# Engineering an antibody Fv against sulfurtransferase TusA

The target was sulfurtransferase TusA: MRDFDLEIDARGLLCPLPVLRLRKRIADLAPGQVACLIADDPAAHVDVPHFCAEAGYTFEGSDDQDDGTAFFVRRG

The starting Fv, numbered sequentially along each chain, was: VH: QVQLVQSGAEVKKPGASVKVSCKASGYTFTLYIMHWVRQAPGQGLEWMGRIIPLVGVAKYAPRLQDRVTMTRDTSTSTVYMELSSLRSEDTAVYYCARDNPFSMDYWGQGTTVTVSS VL: DVVMTQSPLSLPVTLGQPASISCKSSQSLMSEEGENLLNWFQQRPGQSPRRLIYWASKLDSGVPDRFSGSGSGTDFTLKISRVEAEDVGVYYCMQDLTFPRTFGQGTRLEIK

Predicted complex (target, then binder):
């Protein structure tokens, strides 16, 4: 498990909703802090890196888990 | 230079199937979602479904779910839409459209499918 | 399914004058996070659709700033501040909140 500063649960949400939740919640972090988005929509594998590119944030990878995937995003 | 190039026009009889291809270039194929949208003559747009090429998973409009299949071939950067049990009301232009989380940004040129007896 | 209703369906406009197109949804398009998941597309005669606006008011890259979008919840508007000849075509709204994605029936813009 990678270190993070904020966990965001988006299981059960379908594209584009996990990314919208990520966008809203990560804005509360300071630059350089890390959000962990947990999503089970396979579209998140496409959507999260795109959001990072648009927002100027860093996509730091993902870890699969039994109930979805954890995506790690560093606020820029 | 993003391009989505679709296969050519098709004429089909009722009850047949049609398979339309959409070849992507100018971007990394597996990093985008692909939608299919159709437009009957003189009518508006109807969303048919979408496929996630990275993992090969599709989601279909409920009205078409029993007759539509979407697939992809990552080695050729191509998505396919197959519609079975064709009826005259399936006569339409069929479009592929690339998506990011901000909706469909690039569209193919369209493929005309005509279903007539 | 979410029903999208556009008005007017036919919109003749004098060149250089403003145009306004309404789109109403059968349920709110606002996410829990406050974004309105409403998109606008333009289809010029004989062409594929082109995205103009996403999330109700965000202008797509390369779209002239005479286009703007507004609205919230169930009521949305596309405006063109000064209509040009290249703006002739059919305009569609689409909701992106839930599946299936659904379009309005289209608004045909013509120069009179």
């Amino acid at each position: 498990m990678r270190d993070f500063d904020l966990e965001i649960d988006a299981r059960g949400l379908l594209c584009p909703l996990p990314v919208l939740r990520l966008r809203k919640r990560i804005a509360d972090l300071a630059p350089g802090q890390v959000a962990c988005l947990i999503a089970d929509d396979p579209a998140a594998h496409v959507d999260v890196p795109h959001f990072c590119a648009e927002a100027g944030y860093t996509f730091e990878g993902s870890d699969d888990q039994d109930d979805g995937t954890a995506f790690f995003v560093r606020r820029g | 230079q993003v391009q989505l190039v679709q296969s050519g026009a098709e004429v089909k009889k009722p009850g047949a199937s049609v398979k339309v291809s959409c070849k992507a270039s100018g971007y990394t194929f597996t990093l985008y979602i692909m939608h299919w949208v159709r437009q009957a003559p003189g009518q508006g747009l109807e969303w048919m479904g979408r496929i996630i090429p990275l993992v090969g998973v599709a989601k279909y409009a409920p009205r078409l779910q029993d007759r539509v299949t979407m697939t992809r071939d990552t080695s050729t950067s191509t998505v396919y839409m197959e519609l079975s049990s064709l009826r005259s009301e399936d006569t339409a232009v069929y479009y592929c459209a690339r998506d990011n989380p901000f909706s469909m940004d690039y569209w193919g040129q369209g493929t005309t499918v005509t279903v007539s007896s | 399914d979410v029903v999208m209703t556009q008005s007017p369906l036919s919109l003749p406009v004098t060149l250089g004058q403003p145009a306004s197109i309404s789109c109403k949804s059968s349920q709110s398009l606002m996410s829990e996070e406050g974004e309105n998941l409403l998109n606008w597309f333009q289809q010029r005669p004989g062409q594929s659709p082109r995205r103009l606006i996403y999330w109700a008011s965000k202008l797509d890259s390369g779209v002239p700033d005479r286009f703007s979008g507004s609205g919230s919840g169930t009521d949305f508007t596309l405006k063109i501040s000064r209509v040009e000849a290249e703006d002739v075509g059919v305009y569609y709204c689409m909701q992106d909140l839930t599946f299936p994605r659904t379009f309005g029936q289209g608004t045909r813009l013509e120069i009179k």

All structures and binding effects described here are computational predictions that only experiments could confirm.

## CDR-H3 and the neighbouring loops

The first mutant changed heavy-chain phenylalanine 102, which rested against target Glu54, to tyrosine. It ranked higher than the starting design and became the running best. The tyrosine kept that contact and formed hydrogen bonds to target Arg23 and Glu54, so its hydroxyl probably suited this charged patch. Light-chain Lys58 also no longer sat near the like charge of target Arg23.

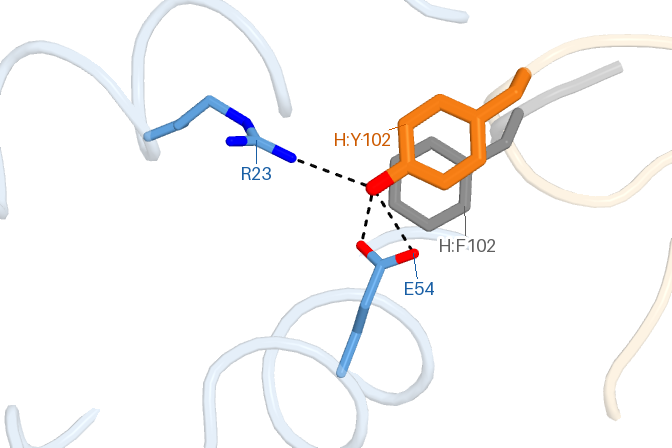
Heavy-chain phenylalanine 102 (gray) to tyrosine (orange) is shown with target Arg23 and Glu54 (blue). Here and below, any dashes link polar atoms that lie close in one sampled model; the description keeps to bonds found in a majority of the models.

The next mutant combined heavy-chain asparagine 100 to methionine with light-chain leucine 37 to arginine. The asparagine had touched target His50, and the leucine target Pro16 and Leu20. This pair ranked far lower than the running best. Methionine reached target Val46 and Asp47 as well, but arginine lost target Leu20, and light-chain Glu33 lost its salt bridge to target Arg21. Putting a charge against a nonpolar patch may have been costly, although either swap could have been responsible.

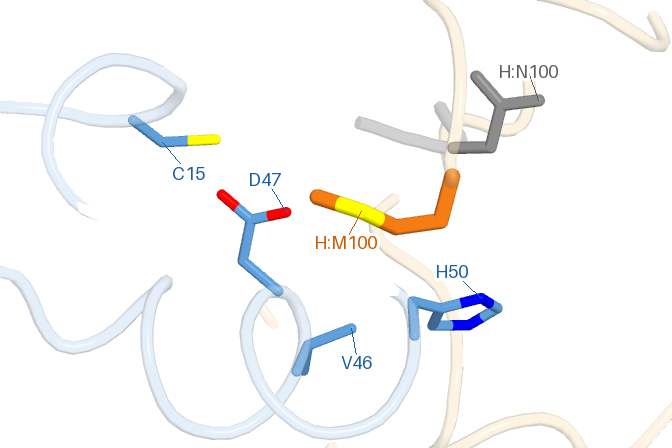
Heavy-chain asparagine 100 to methionine is shown with target Val46, Asp47 and His50.

Heavy-chain isoleucine 52, which lay against target Pro42 and Ala43, was changed to tyrosine, while light-chain serine 31, which grazed target Leu17 and Leu20, became proline. The mutant ranked far lower. Tyrosine traded target Ala43 for His45 and Val46, contacts that its heavy-chain neighbours lost, and proline met target Leu17. The ring may have crowded those neighbours, or proline may have strained its loop.

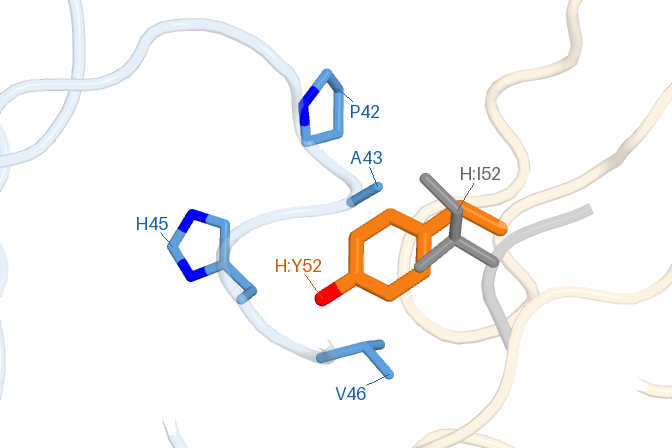
Heavy-chain isoleucine 52 to tyrosine appears beside target Pro42, Ala43, His45 and Val46.

Heavy-chain isoleucine 33 to phenylalanine was paired with light-chain glutamate 35 to arginine. The isoleucine had contacted target Ala43 and Val46, and the glutamate target Leu20. The result ranked far below the running best. No reliable binding arrangement emerged, so contacts could not explain it, though extra bulk or repulsion from target Arg23 was plausible.

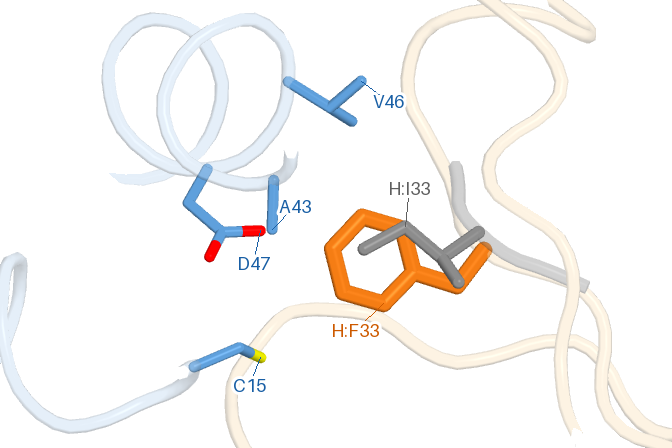
Heavy-chain isoleucine 33 to phenylalanine is drawn with target Ala43, Val46 and Asp47.

## CDR-H2 and CDR-L1

Heavy-chain lysine 59, in only faint contact with target Leu14, was swapped to tyrosine. The ranking was essentially unchanged, and lysine was retained. The ring settled against target Leu14, but this closer contact apparently added little.

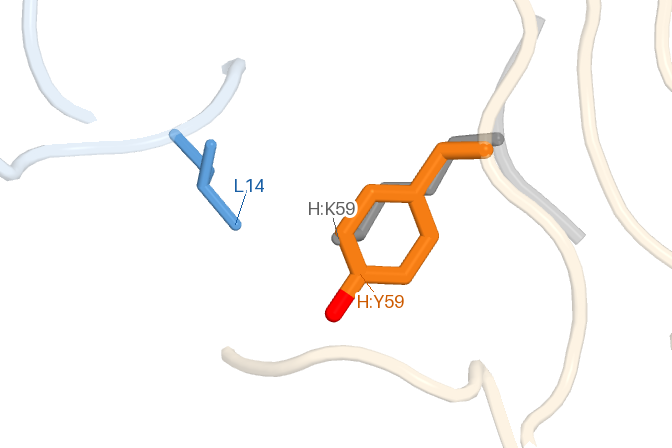
Heavy-chain lysine 59 to tyrosine is shown beside target Leu14.

Heavy-chain isoleucine 52 to tryptophan came with light-chain glutamate 33 to tyrosine. The isoleucine had touched target Pro42 and Ala43, while the glutamate lay along target Leu20, Arg21 and Lys24, forming a salt bridge with the arginine. This mutant ranked far lower and could not be placed confidently on the target. An oversized ring and the loss of a complementary charge were both possible causes.

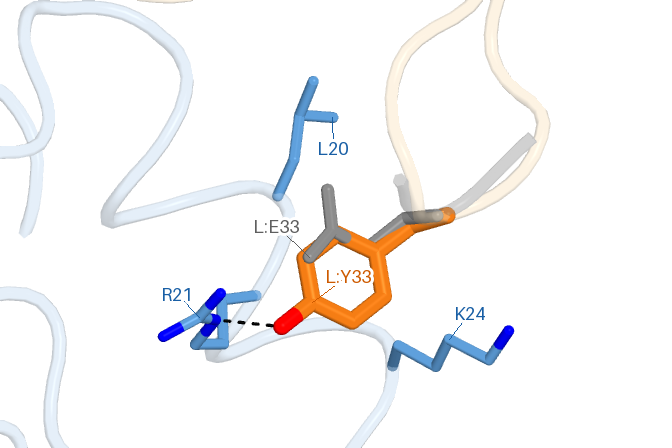
Light-chain glutamate 33 to tyrosine appears with target Leu20, Arg21 and Lys24.

## Around the target helix from Pro42 to Glu54

Heavy-chain leucine 31 to aspartate was combined with heavy-chain proline 101 to phenylalanine. The leucine had only skimmed target Val46 and His50, and the proline target Pro16, Asp47 and His50. The mutant ranked higher, and both swaps entered the running best. Aspartate made little contact, whereas phenylalanine fitted against target Pro16, Val19, Asp47 and His50. The ring probably filled underused space, although neither swap was tested alone.

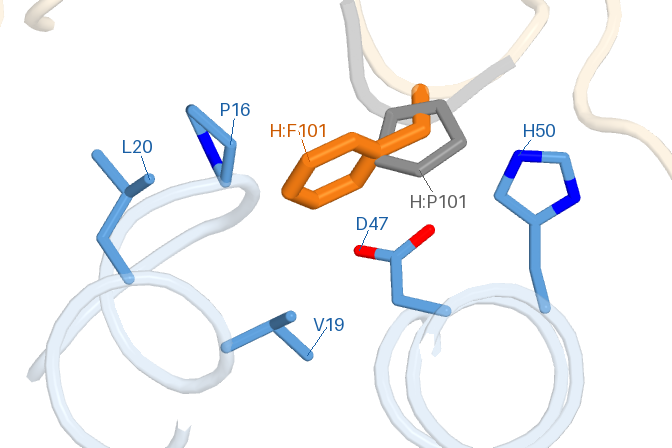
Heavy-chain proline 101 to phenylalanine is drawn among target Pro16, Val19, Asp47 and His50.

Heavy-chain valine 55, which touched target His45, became histidine, and light-chain arginine 101, hydrogen-bonded to the backbone of target Cys15, became tryptophan. Together they ranked far lower. Histidine gained a hydrogen bond to the backbone of target Pro42, while tryptophan lay against target Leu14 without replacing the arginine's bond. That loss may have outweighed the gains, though the histidine could also have been unfavorable.

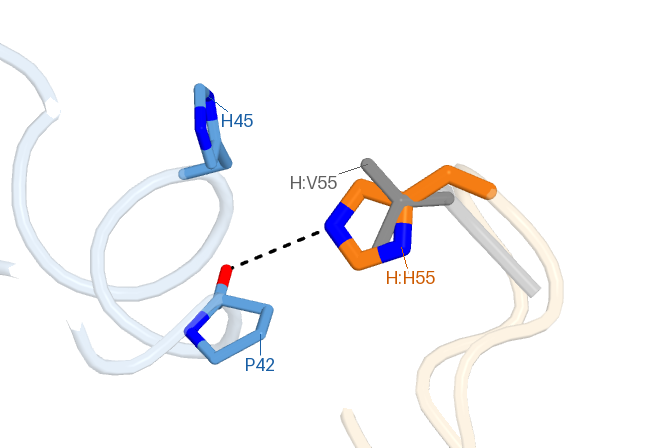
Heavy-chain valine 55 to histidine is shown with target Pro42 and His45.

## The light-chain edge and the CDR-H2 tip

Light-chain glutamate 33 to isoleucine accompanied light-chain leucine 97 to lysine. The glutamate had paired with target Arg21 and touched target Leu20 and Lys24, and the leucine had brushed target Leu17. The mutant ranked about level with the running best and was not kept. Isoleucine contacted target Leu20, Arg23 and Lys24, while lysine stayed peripheral. Light-chain positions 33 and 35 lost their salt bridges, perhaps offset by new contacts such as a backbone hydrogen bond between light-chain Glu32 and target Lys24.

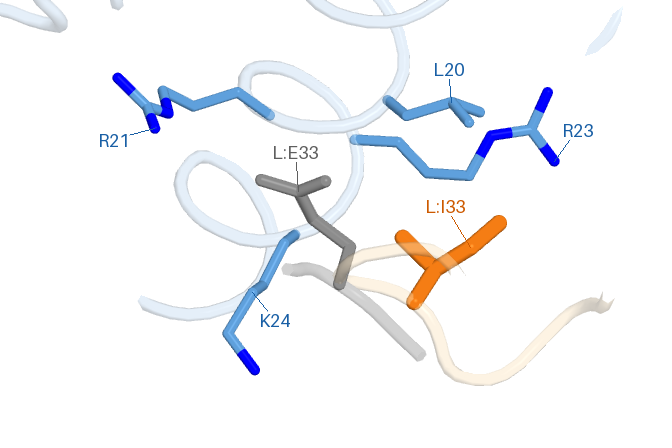
Light-chain glutamate 33 to isoleucine appears with target Leu20, Arg21, Arg23 and Lys24.

Heavy-chain isoleucine 52 to phenylalanine and heavy-chain valine 55 to leucine altered the residues covering target Pro42, Ala43 and His45. This mutant ranked far lower, with no dependable model of the complex. Every aromatic residue tried at heavy-chain position 52 had accompanied a large drop, suggesting limited room, although each came with a second swap.

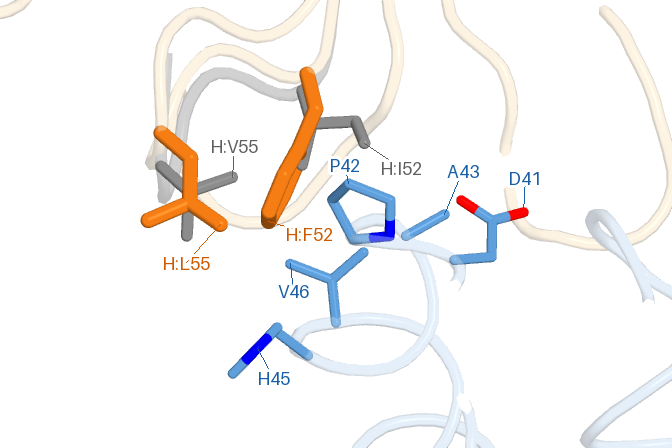
Heavy-chain isoleucine 52 to phenylalanine and valine 55 to leucine are shown with target Pro42, Ala43 and His45.

Heavy-chain isoleucine 52, still against target Pro42 and Ala43, was next changed to valine alone. The ranking hardly moved, and the running best stood. Valine preserved both contacts, so the extra carbon of isoleucine seemed dispensable.

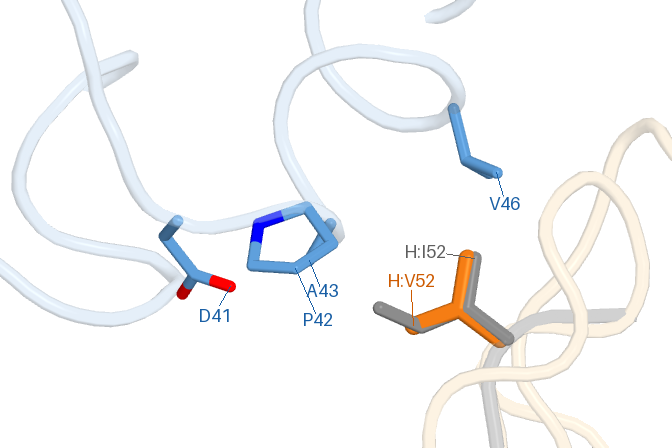
Heavy-chain isoleucine 52 to valine is drawn with target Asp41, Pro42, Ala43 and Val46.

Light-chain leucine 97, at the fringe of target Leu17, was swapped to tyrosine. This mutant ranked about the same and was set aside. Tyrosine made fuller contact with that leucine, but extra packing at this edge appeared to matter little.

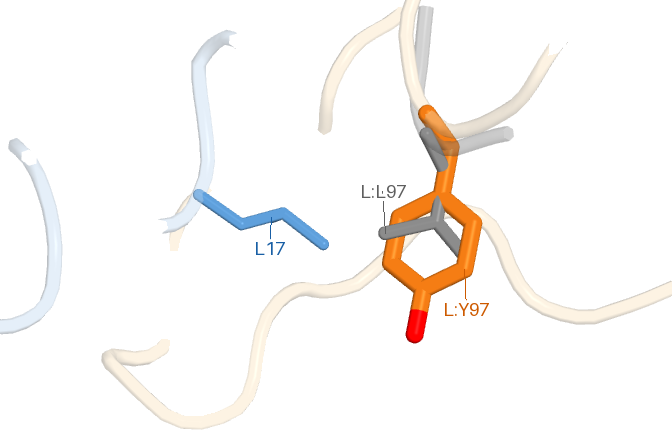
Light-chain leucine 97 to tyrosine is shown beside target Leu17.

## Around target His50

Heavy-chain isoleucine 52 to valine was then joined by heavy-chain asparagine 100 to threonine. The isoleucine had covered target Pro42 and Ala43, and the asparagine now shared a backbone hydrogen bond with target His50. The pair ranked higher and became the running best. Valine kept the same contacts, threonine leaned on target His50, and heavy-chain Phe101 reached target Phe51. Because valine alone had been neutral, threonine probably supplied the gain, perhaps by settling the loop with its short, branched side chain.

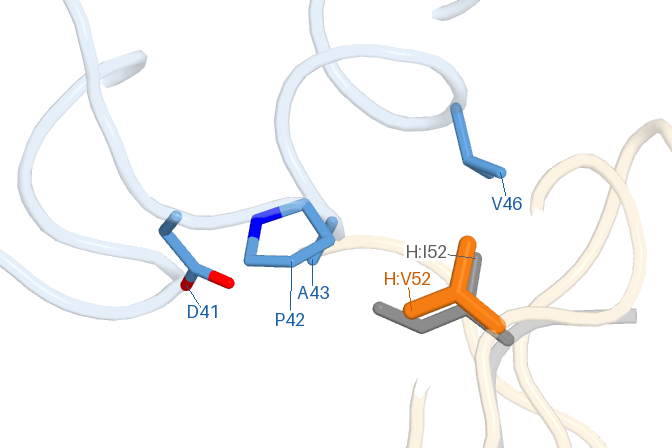
Heavy-chain isoleucine 52 to valine appears beside target Asp41, Pro42, Ala43 and Val46.

Heavy-chain aspartate 31 to threonine was tried with light-chain arginine 101 to tryptophan. The old residues had made hydrogen bonds involving backbone atoms with target His50 and Cys15, respectively. The mutant ranked lower. Threonine preserved its bond, but tryptophan again exchanged the bond to target Cys15 for contact with target Leu14. Both mutants carrying this tryptophan had fallen, which implicated it without isolating it.

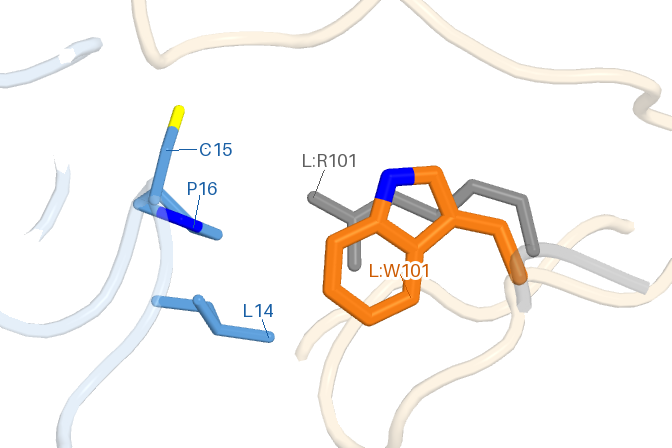
Light-chain arginine 101 to tryptophan is drawn with target Leu14, Cys15 and Pro16.

Heavy-chain phenylalanine 101 to proline and heavy-chain tyrosine 102 to phenylalanine restored two starting residues. The outgoing phenylalanine had spanned target Pro16, Val19, Asp47, His50 and Phe51, and the tyrosine had hydrogen-bonded to target Glu54. The reversion ranked lower. Proline retained only target Asp47, and the new phenylalanine spread over target Val19, His50, Phe51 and Glu54 without the hydrogen bond. One ring apparently could not do the work of both.

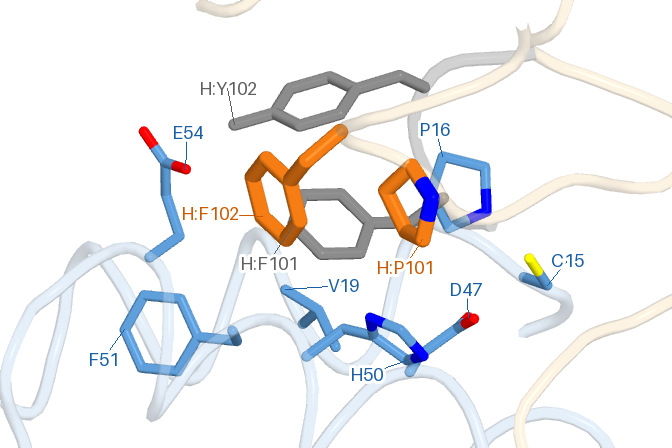
Heavy-chain phenylalanine 101 to proline and tyrosine 102 to phenylalanine are shown with target Val19, Asp47, His50, Phe51 and Glu54.

## Around the target loop from Leu14 to Pro16

Heavy-chain lysine 59, now resting on target Leu14, and light-chain serine 31, just within reach of target Leu17 and Leu20, were both changed to leucine. This mutant ranked below the running best. The heavy-chain leucine scarcely reached target Leu14. The light-chain leucine engaged target Leu17 and Leu20, but light-chain Glu32 lost its salt bridge to target Arg21, and light-chain Glu35 its packing against target Leu20. Added bulk may have disturbed CDR-L1, though the two swaps were not separated.

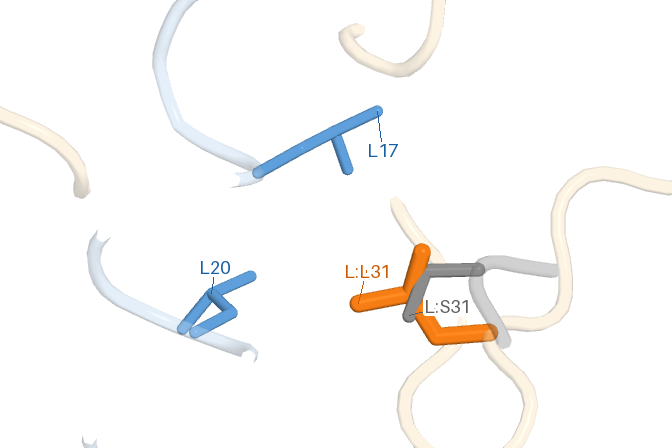
Light-chain serine 31 to leucine appears with target Leu17 and Leu20.

Light-chain lysine 58 to asparagine was combined with light-chain aspartate 96 to leucine. The lysine had no consistent target contact, and the aspartate only grazed target Cys15 and Pro16. The mutant ranked higher, and both swaps were kept. The contacts stayed the same and did not explain the gain. Removing a charge beside a nonpolar target loop, or reducing positive charge near a basic helix, might have helped.

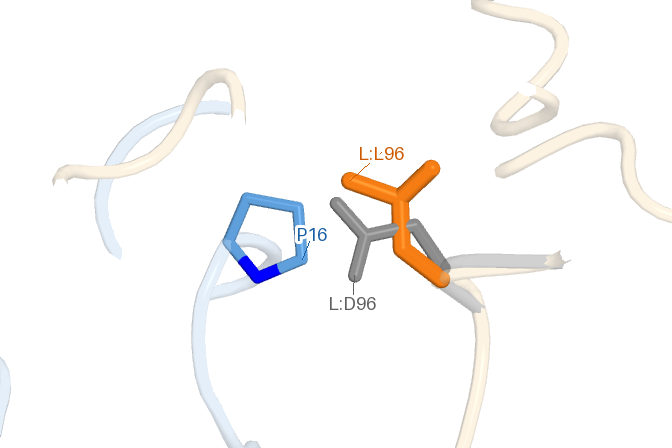
Light-chain aspartate 96 to leucine is shown beside target Pro16.

## The interface as a whole

That mutant was the best overall and ranked far higher than the start, with a confidently predicted interface. It carried heavy-chain Asp31, Val52, Thr100, Phe101 and Tyr102, together with light-chain Asn58 and Leu96.

Its sequence was: VH: QVQLVQSGAEVKKPGASVKVSCKASGYTFTDYIMHWVRQAPGQGLEWMGRIVPLVGVAKYAPRLQDRVTMTRDTSTSTVYMELSSLRSEDTAVYYCARDTFYSMDYWGQGTTVTVSS VL: DVVMTQSPLSLPVTLGQPASISCKSSQSLMSEEGENLLNWFQQRPGQSPRRLIYWASNLDSGVPDRFSGSGSGTDFTLKISRVEAEDVGVYYCMQLLTFPRTFGQGTRLEIK

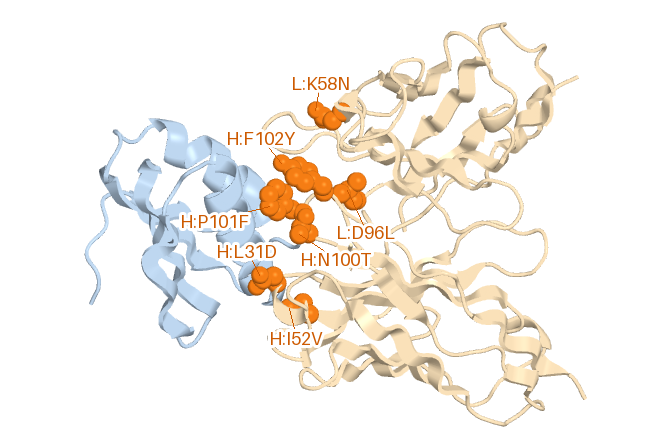
The final complex is shown with the target pale blue, the binder pale orange and the side chains that differ from the start as orange spheres.

The predictions favored an aromatic centre in CDR-H3: heavy-chain Phe101 spanning the two target helices near Val19 and His50, and heavy-chain Tyr102 hydrogen-bonding to target Glu54, with compact heavy-chain Thr100 alongside. Aliphatic residues at heavy-chain positions 33, 52, 54, 55 and 57 covered the target stretch from Pro42 to Val46, with isoleucine or valine equally suitable at 52. Heavy-chain Arg50, which was never varied, paired with target Asp41.

On the light chain, the favored design kept Arg101 bonded to the backbone of target Cys15, and nonpolar Leu37 against target Pro16 and Leu20. Light-chain Glu32 and Glu35 complemented target Arg21 and Arg23, although not every salt bridge appeared essential. Uncharged residues at light-chain positions 58 and 96 were favored as a pair.

On the less certain evidence of paired swaps, the predictions argued against aromatic residues at heavy-chain positions 33 and 52, arginine at light-chain 35 or 37, proline or leucine at light-chain 31, and tryptophan at light-chain 101. Extra packing on target Leu14 or Leu17 alone brought no predicted gain in binding.